# Changes to a minibinder against PxpB

The target was 5-oxoprolinase subunit PxpB from Idiomarinaceae, or possibly one domain of it.

Target sequence: MTNSASKASNFPKLVSAGADAVIVYLGEGISVSVNQQVLAAVKAVEEQLSDVVLDLVPSYNSLMVYYDVLRTDEPEIRERLRKTLSDLTSDDQELIGKHHRIPVYYDESVGPDLARIAETNNCSVDDVIKAHTEQTYRVYAMGFAPGFAYLGEVNEKIRTPRLDNPRKRITAGSVAIAESQTAVYPSSSPGGWNIIGRTSTQLYDPSSGTISPLNVGDEVEFYSVSKEQFVDDGGDTETLS

Starting binder sequence: MSKEKLRIDPDGAHAILDGKEVYVLDTPLQLIEDGDVFKADVLYIETEDVRLVKLRASKDEDGEIELEIIDQ

Co-folded model of the target and the binder:
């Protein structure tokens, strides 16, 4: 048993994920610093292991690595991952994601929970819009549906629990809040987040099946647009109840 | 108590809750730790019902997650 000076971090930590994947944990909890290490890991794995890696799924503090079982196996991929990631934490952590500005039509016709959020938080609808647009959000994870990005963290003054009764259909482009997170629903789907507006920005194109402009580590800033601008940009004005 | 594993794919999560197939919606499941209690929206595949349910997670040393409904 050594003193405190010799205790090393247990990261990166590799965990099996079924027959064709390994999870790499780069830290505990949620922080920009740990998430930047995830981004550095993505870059390193893409550069050095593209011969055997089929897909990479970054998240808050982890990276899921799907590998080609016809070309490699778990012991080999684990060894290569350890080597690839051993130098990572010193120099590659300065990766900067893209900054996105997303136009939002904030109106009760397309954001049916907007007034309730304002009332619940003892503020005006304009205060909700201001709190939502004044902040730059980070993409911490992609998931749930193609193009869905979990953005954090929402200003405490407008944080709101999920709906008690989720909607069976939320219109594509709906901008939402749940607890400390915000997101855009990229396609029509059921869901339980509070809906505050709608964007004309296309975050998933079903005809191509692959387009999402948002990636883990990117930043997102929302800004308010008029109904006229929303329509001019091709926005869907379908009322959501 | 059936040992039904949560399967987390890049585009969603499928589970068996009380013998019924569900899809877990709009929830960042990657943050779940062993013993966590949380609320999630689930789509019951057979009936197409969508509900908010309270879940407890169990996570083994291999990182596999099992979910059970509590406090319906």

All structures and effects on binding here were computed, so they are informed guesses rather than measurements.

Step 1. The predicted effect of tyrosine in place of the binder's Leu25 and arginine in place of its Gln30 was strongly negative. Both residues sat in a loop, Leu25 resting against the target's Phe144 and Pro190, and Gln30 against its Ser59. The variant could not be placed reliably on the target. Either larger side chain may have crowded the site, and the starting design remained the running best.

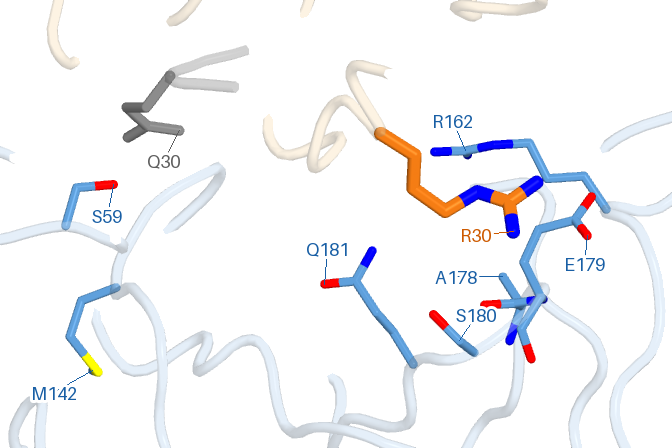
Arginine in place of binder Gln30, overlaid on the earlier pose near target Ser59, Arg162 and Glu179, with the old side chain gray, the new one orange and target residues blue. In every panel, a dashed line is a polar contact in that particular model; the discussion ignores those that don't recur across predictions.

Step 2. Carrying glutamate in place of Lys39 and proline in place of Asp41, the modelled complex appeared far less stable than the running best. On the binder's fourth strand, Lys39 had only grazed the target's Arg162. Asp41 had formed a salt bridge with that arginine, leaned on target Pro166 and hydrogen-bonded to the backbone of target Gly192. No dependable pose emerged. Proline lacks the charge and tends to disrupt strands, making it the likelier culprit.

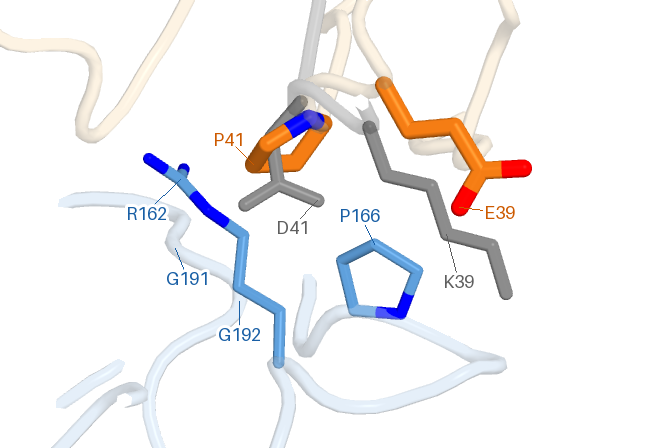
Proline in place of binder Asp41 and glutamate in place of Lys39, with target Arg162, Pro166, Gly191 and Gly192.

Step 3. The mutant with glutamate in place of Asp18 and threonine in place of Asp41 was predicted to be affinity-enhancing. Binder loop position 18 had no lasting target contact with either residue. Thr41 traded the salt bridge for a hydrogen bond to the target's Arg162 and packed against its Pro166, Gly191 and Gly192, while binder Pro28 lost contact with target Tyr60. Threonine suits strands and may have fitted this spot more snugly, although its contribution was not isolated. Both changes were carried forward.

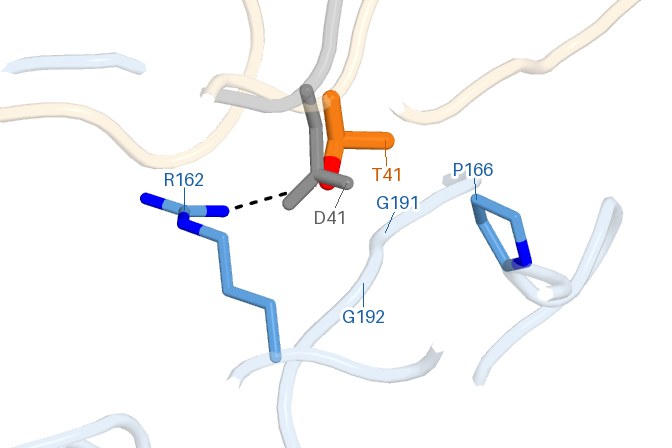
Threonine in place of binder Asp41, with target Arg162, Pro166, Gly191 and Gly192.

Step 4. The computed effect of arginine in place of Leu52 on binding was strongly negative. This leucine, on the binder's fifth strand, had lain against the target's Arg162, and without it the binder found no convincing position. A long, positively charged side chain beside another arginine probably brought both repulsion and crowding.

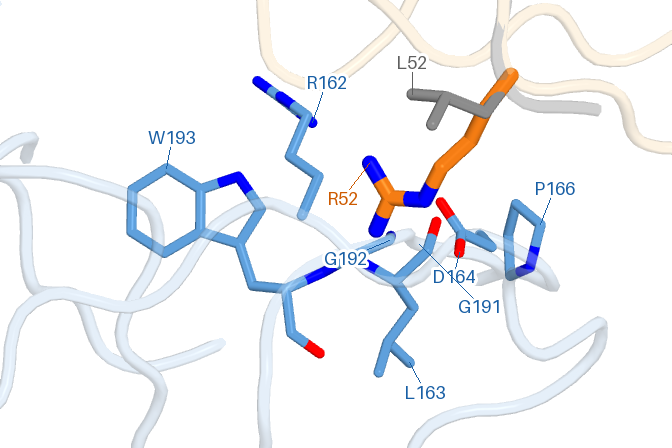
Arginine in place of binder Leu52, overlaid on the earlier pose near target Arg162, Asp164 and Pro166.

Step 5. With phenylalanine in place of Leu25 and leucine in place of Val50, the predicted complex appeared much less stable than the running best. Binder Leu25 had packed against the target's Phe144 and Pro190, and Val50, on the fifth strand, against its Pro166, Lys168 and Pro190. The variant's placement was uncertain. Both replacements were still hydrophobic, which suggested that size or shape mattered at one or both positions.

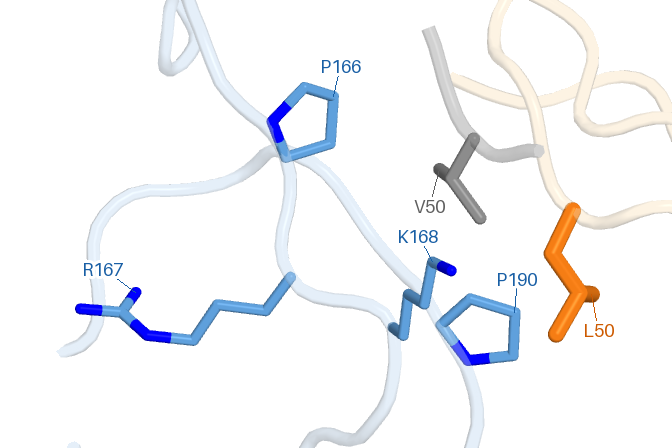
Leucine in place of binder Val50, overlaid on the earlier pose near target Pro166, Lys168 and Pro190.

Step 6. The mutant with proline in place of Leu25 was classed by the prediction as strongly affinity-reducing. No reliable complex formed, so this change alone sufficed to unsettle the model. Proline probably could not reproduce leucine's packing against the target's Phe144 and Pro190, and it may also have distorted the binder's loop.

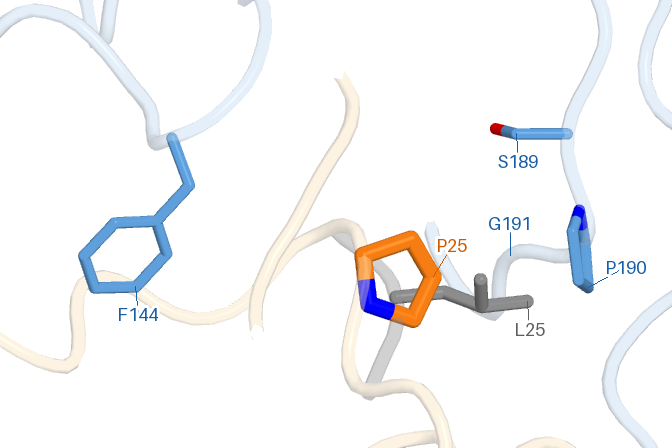
Proline in place of binder Leu25, with target Phe144, Pro190 and Gly191.

Step 7. The modelled effect of lysine in place of Thr27 and aspartate in place of Thr41 was sharply negative. Both binder threonines had hydrogen-bonded to the target's Arg162, and the backbone of loop residue Thr27 also to its Tyr150. The variant had no trustworthy pose. Since aspartate at 41 had been tolerated in the starting design, suspicion fell mainly on the lysine, a positive charge beside that arginine.

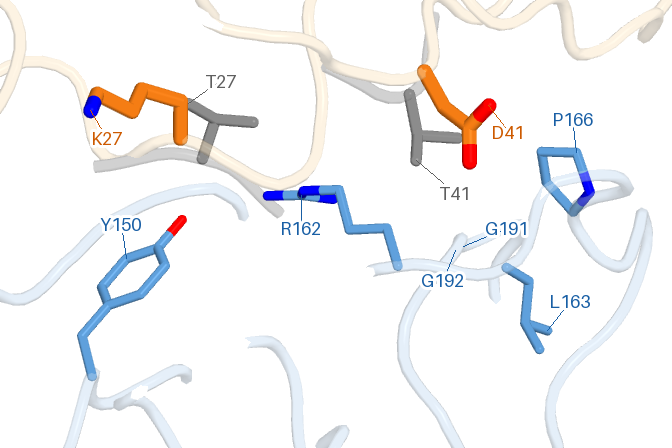
Lysine in place of binder Thr27 and aspartate in place of Thr41, overlaid on the earlier pose near target Tyr150, Arg162 and Pro166.

Step 8. Carrying leucine in place of Thr41 and isoleucine in place of Val50, the computed complex appeared far less stable than the running best. These binder positions had both touched the target's Pro166, and the variant settled into no clear arrangement. Leucine could not supply threonine's hydrogen bond to target Arg162, and the combined extra bulk may have been too much for this patch.

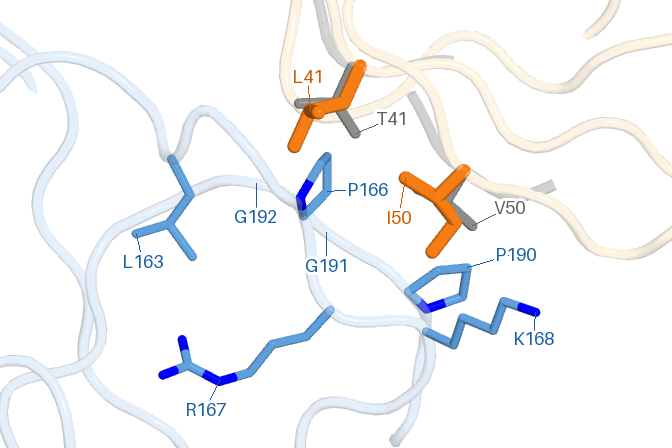
Leucine in place of binder Thr41 and isoleucine in place of Val50, overlaid on the earlier pose near target Pro166, Pro190 and Gly192.

Step 9. The mutant with arginine in place of Thr27 was predicted to be affinity-reducing. Arg27 kept the backbone hydrogen bond to the target's Tyr150 and gained a salt bridge with its Glu179, but lay against target Arg162, like charge beside like, where threonine had made a hydrogen bond. Binder Thr41 and Leu52 also lost their contacts with that arginine. Binder Pro28, Gln30 and Asp62 gained contacts with target Tyr60, Ser59 and Ser16, respectively, yet these apparently did not offset the disturbance around Arg162.

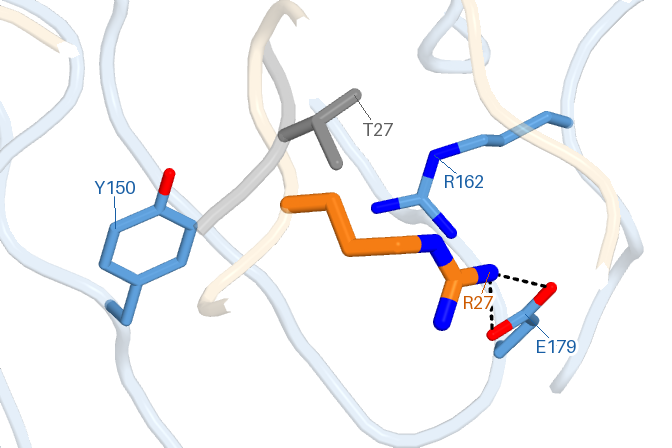
Arginine in place of binder Thr27, with target Tyr150, Arg162 and Glu179.

Step 10. The expected effect of alanine in place of Pro10 and lysine in place of Pro28 on binding was strongly negative. Of these binder loop residues, Pro10 had merely brushed the target's Phe144, whereas Pro28 had rested on its Tyr150. The model could not position the variant with confidence. Losing Pro28 may have cost both ring packing and loop rigidity, though the two changes were not separated.

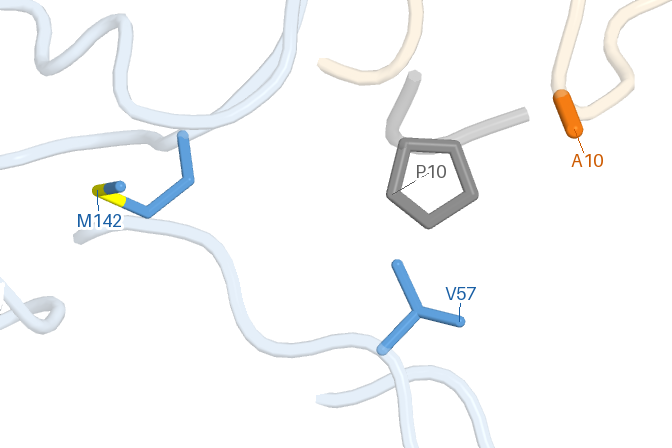
Alanine in place of binder Pro10, overlaid on the earlier pose near target Val57 and Met142.

Step 11. With threonine in place of Val24 and aspartate in place of Arg51, the modelled complex appeared much less stable than the running best. Val24, on the binder's third strand, had scarcely reached the target's Phe144, and Arg51, on the fifth, had scarcely reached its Pro166. Such marginal contacts did not explain why the variant lacked a dependable pose.

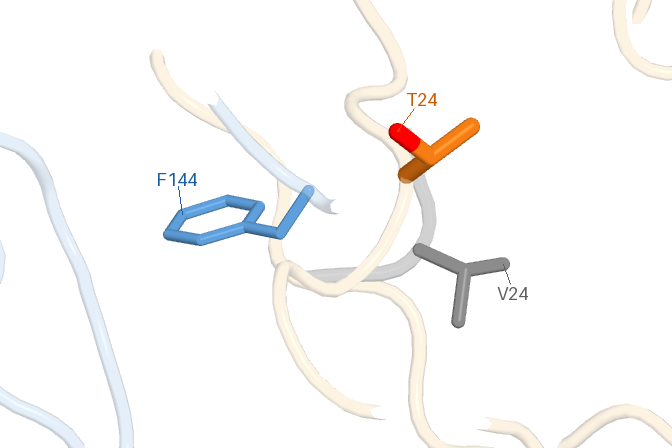
Threonine in place of binder Val24, overlaid on the earlier pose near target Phe144.

Step 12. The mutant with glutamate in place of Tyr23 was classed as affinity-enhancing in the prediction. This tyrosine, on the binder's third strand, had contacted the target's Phe144 in the starting design but had no persistent partner in the running best. Glu23 only skimmed Phe144, while binder Gln30 regained its packing against target Ser59. The ring was evidently dispensable, though the contacts offered little reason for the gain. The change was carried forward.

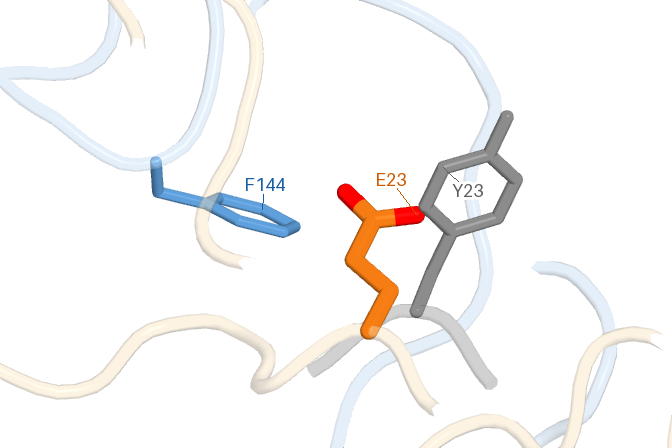
Glutamate in place of binder Tyr23, with target Phe144.

Step 13. The predicted effect of phenylalanine in place of Leu43 on binding was strongly negative. On the binder's fourth strand, leucine had made only glancing contact with the target's Pro190. Phenylalanine packed against it, but the binder shifted and its Leu52 lost contact with target Arg162. The ring seemed to have won a local contact at the expense of the overall fit.

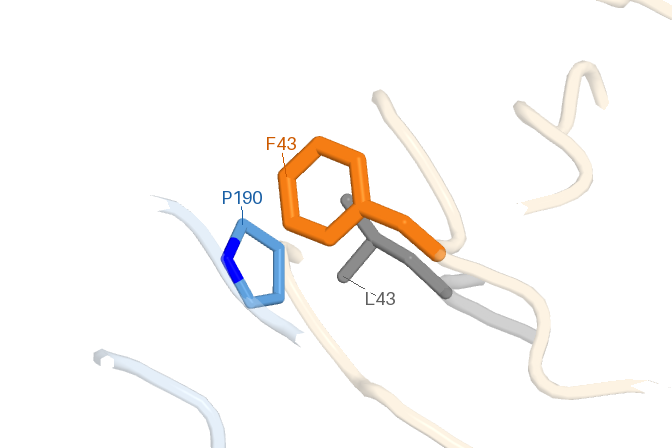
Phenylalanine in place of binder Leu43, with target Pro190.

Step 14. Carrying phenylalanine in place of Leu25 and aspartate in place of Thr41, the computed complex appeared far less stable than the running best. Binder Leu25 had still been nestled against the target's Phe144 and Pro190, and Thr41 bonded to its Arg162. No reliable placement was found. Every replacement of Leu25 had now fared badly, suggesting a need for leucine's shape, although only proline had been tested alone.

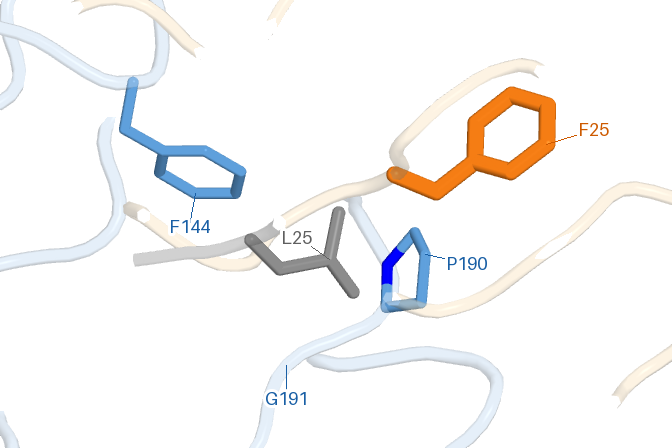
Phenylalanine in place of binder Leu25, overlaid on the earlier pose near target Phe144, Pro190 and Gly191.

Step 15. The mutant with tyrosine in place of Leu52 and arginine in place of Lys59 was predicted to be strongly affinity-reducing. Binder Leu52 had packed against the target's Arg162 and Asp164, and Lys59, on the same strand, had hydrogen-bonded to its Tyr25. The variant's pose was unresolved. Together with step 4, this hinted that position 52 had little room for a larger side chain, but Arg59 could also have contributed.

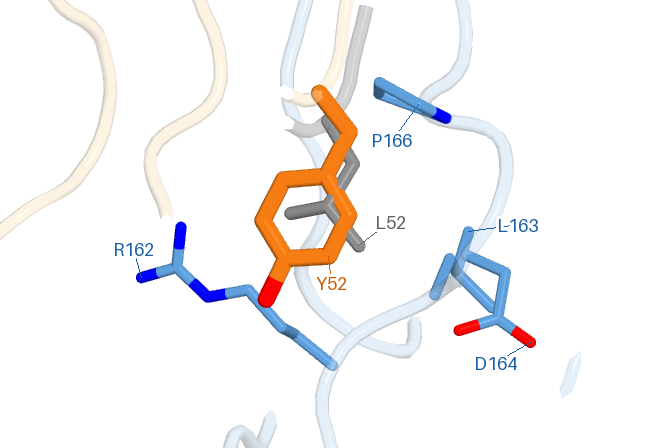
Tyrosine in place of binder Leu52, with target Arg162, Asp164 and Pro166.

Step 16. The modelled effect of alanine in place of Ile8 and isoleucine in place of Val50 was negative. Position 8, on the binder's first strand, went from grazing the target's Tyr66 to grazing its Met64. Ile50 kept valine's contacts with target Pro166, Lys168 and Pro190, and binder Pro10 gained a backbone hydrogen bond with target Phe144. The contacts did not account for the decline. Isoleucine could fit at 50, however, which made Leu41 the stronger suspect in step 8.

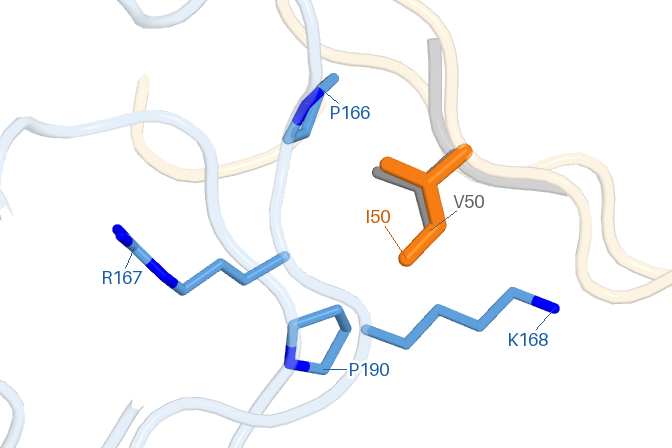
Isoleucine in place of binder Val50, with target Pro166, Lys168 and Pro190.

Step 17. With glutamine in place of Asp26 and serine in place of Val50, the predicted complex appeared far less stable than the running best. Binder loop residue Asp26 had formed a salt bridge with the target's Arg162 and hydrogen bonds to its Tyr185 and Gly192 backbone, amid target Phe144, Phe148 and Trp193. Its own backbone had bonded to Arg162 and Trp193. The variant had no convincing pose. Longer, uncharged glutamine probably broke this network, while serine may have weakened the packing against target Pro166 and Pro190.

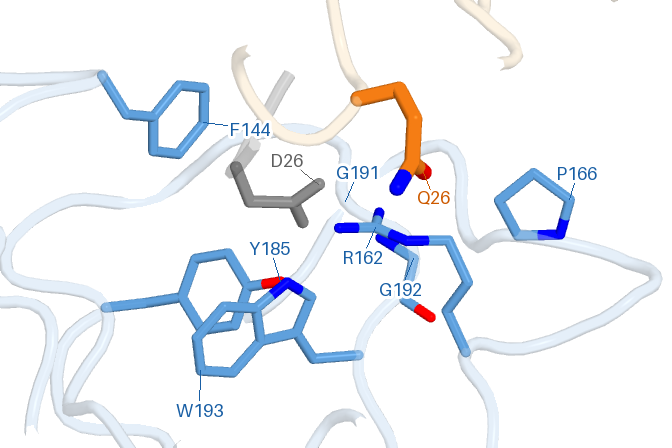
Glutamine in place of binder Asp26, overlaid on the earlier pose near target Phe144, Arg162, Tyr185 and Trp193.

Step 18. The mutant with aspartate in place of Pro10 and tyrosine in place of His14 was predicted to be affinity-enhancing. Binder Pro10 had lightly touched the target's Pro146, whereas Asp10 made no lasting contact. Position 14, on the binder's second strand, had none before or after. The contacts left the gain unexplained, and it may have arisen within the binder. Both changes were kept.

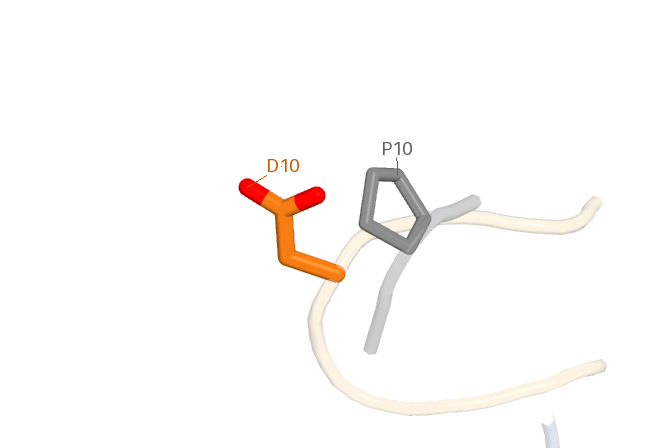
Aspartate in place of binder Pro10, with no target residue near enough to be drawn.

The design from step 18 was the best overall, carrying Asp10, Tyr14, Glu18, Glu23 and Thr41. It was predicted to bind far better than the starting design, with a confidently modelled interface.

Final binder sequence: MSKEKLRIDDDGAYAILEGKEVEVLDTPLQLIEDGDVFKATVLYIETEDVRLVKLRASKDEDGEIELEIIDQ

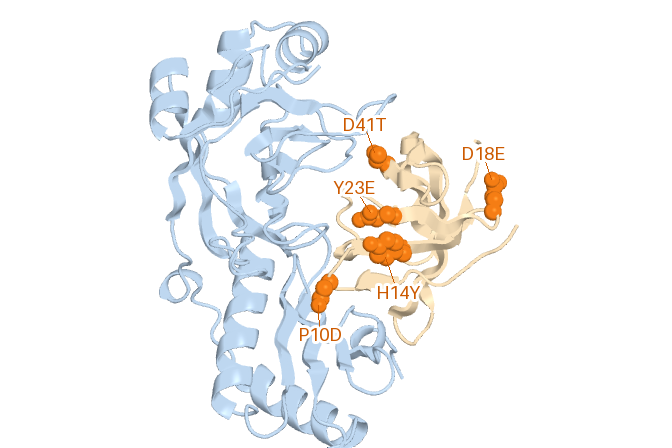
The final complex, with the target pale blue, the binder pale orange and side chains that differ from the start as orange spheres.

The predictions favored a binder organized around the target's Arg162. In the binder's loop, this meant a short acidic side chain at 26, pairing with that arginine and bonding to target Tyr185 and Gly192, and small polar threonines at 27 and on the strand at 41 as further hydrogen-bond partners. Around these, they favored moderately sized nonpolar residues: Leu25 against the target's Phe144 and Pro190, Pro28 against its Tyr60 and Tyr150, Val50 against its Pro166, Lys168 and Pro190, and Leu52 against its Arg162 and Asp164. Binder Gln30, Leu31 and Lys59 completed the interface at target Ser59, Ile30 with Tyr60, and Tyr25, respectively. Several of these preferences rested on paired changes, and Leu31 was never varied.

The predictions disfavored positive charge at binder positions 27 and 52, proline at 25 and an aromatic ring at 43. Less directly, they argued against proline or leucine at 41 and aromatic rings at 25 and 52. Apart from Thr41, the favored changes lay at the edge of the interface or away from it, and left the central contacts largely intact.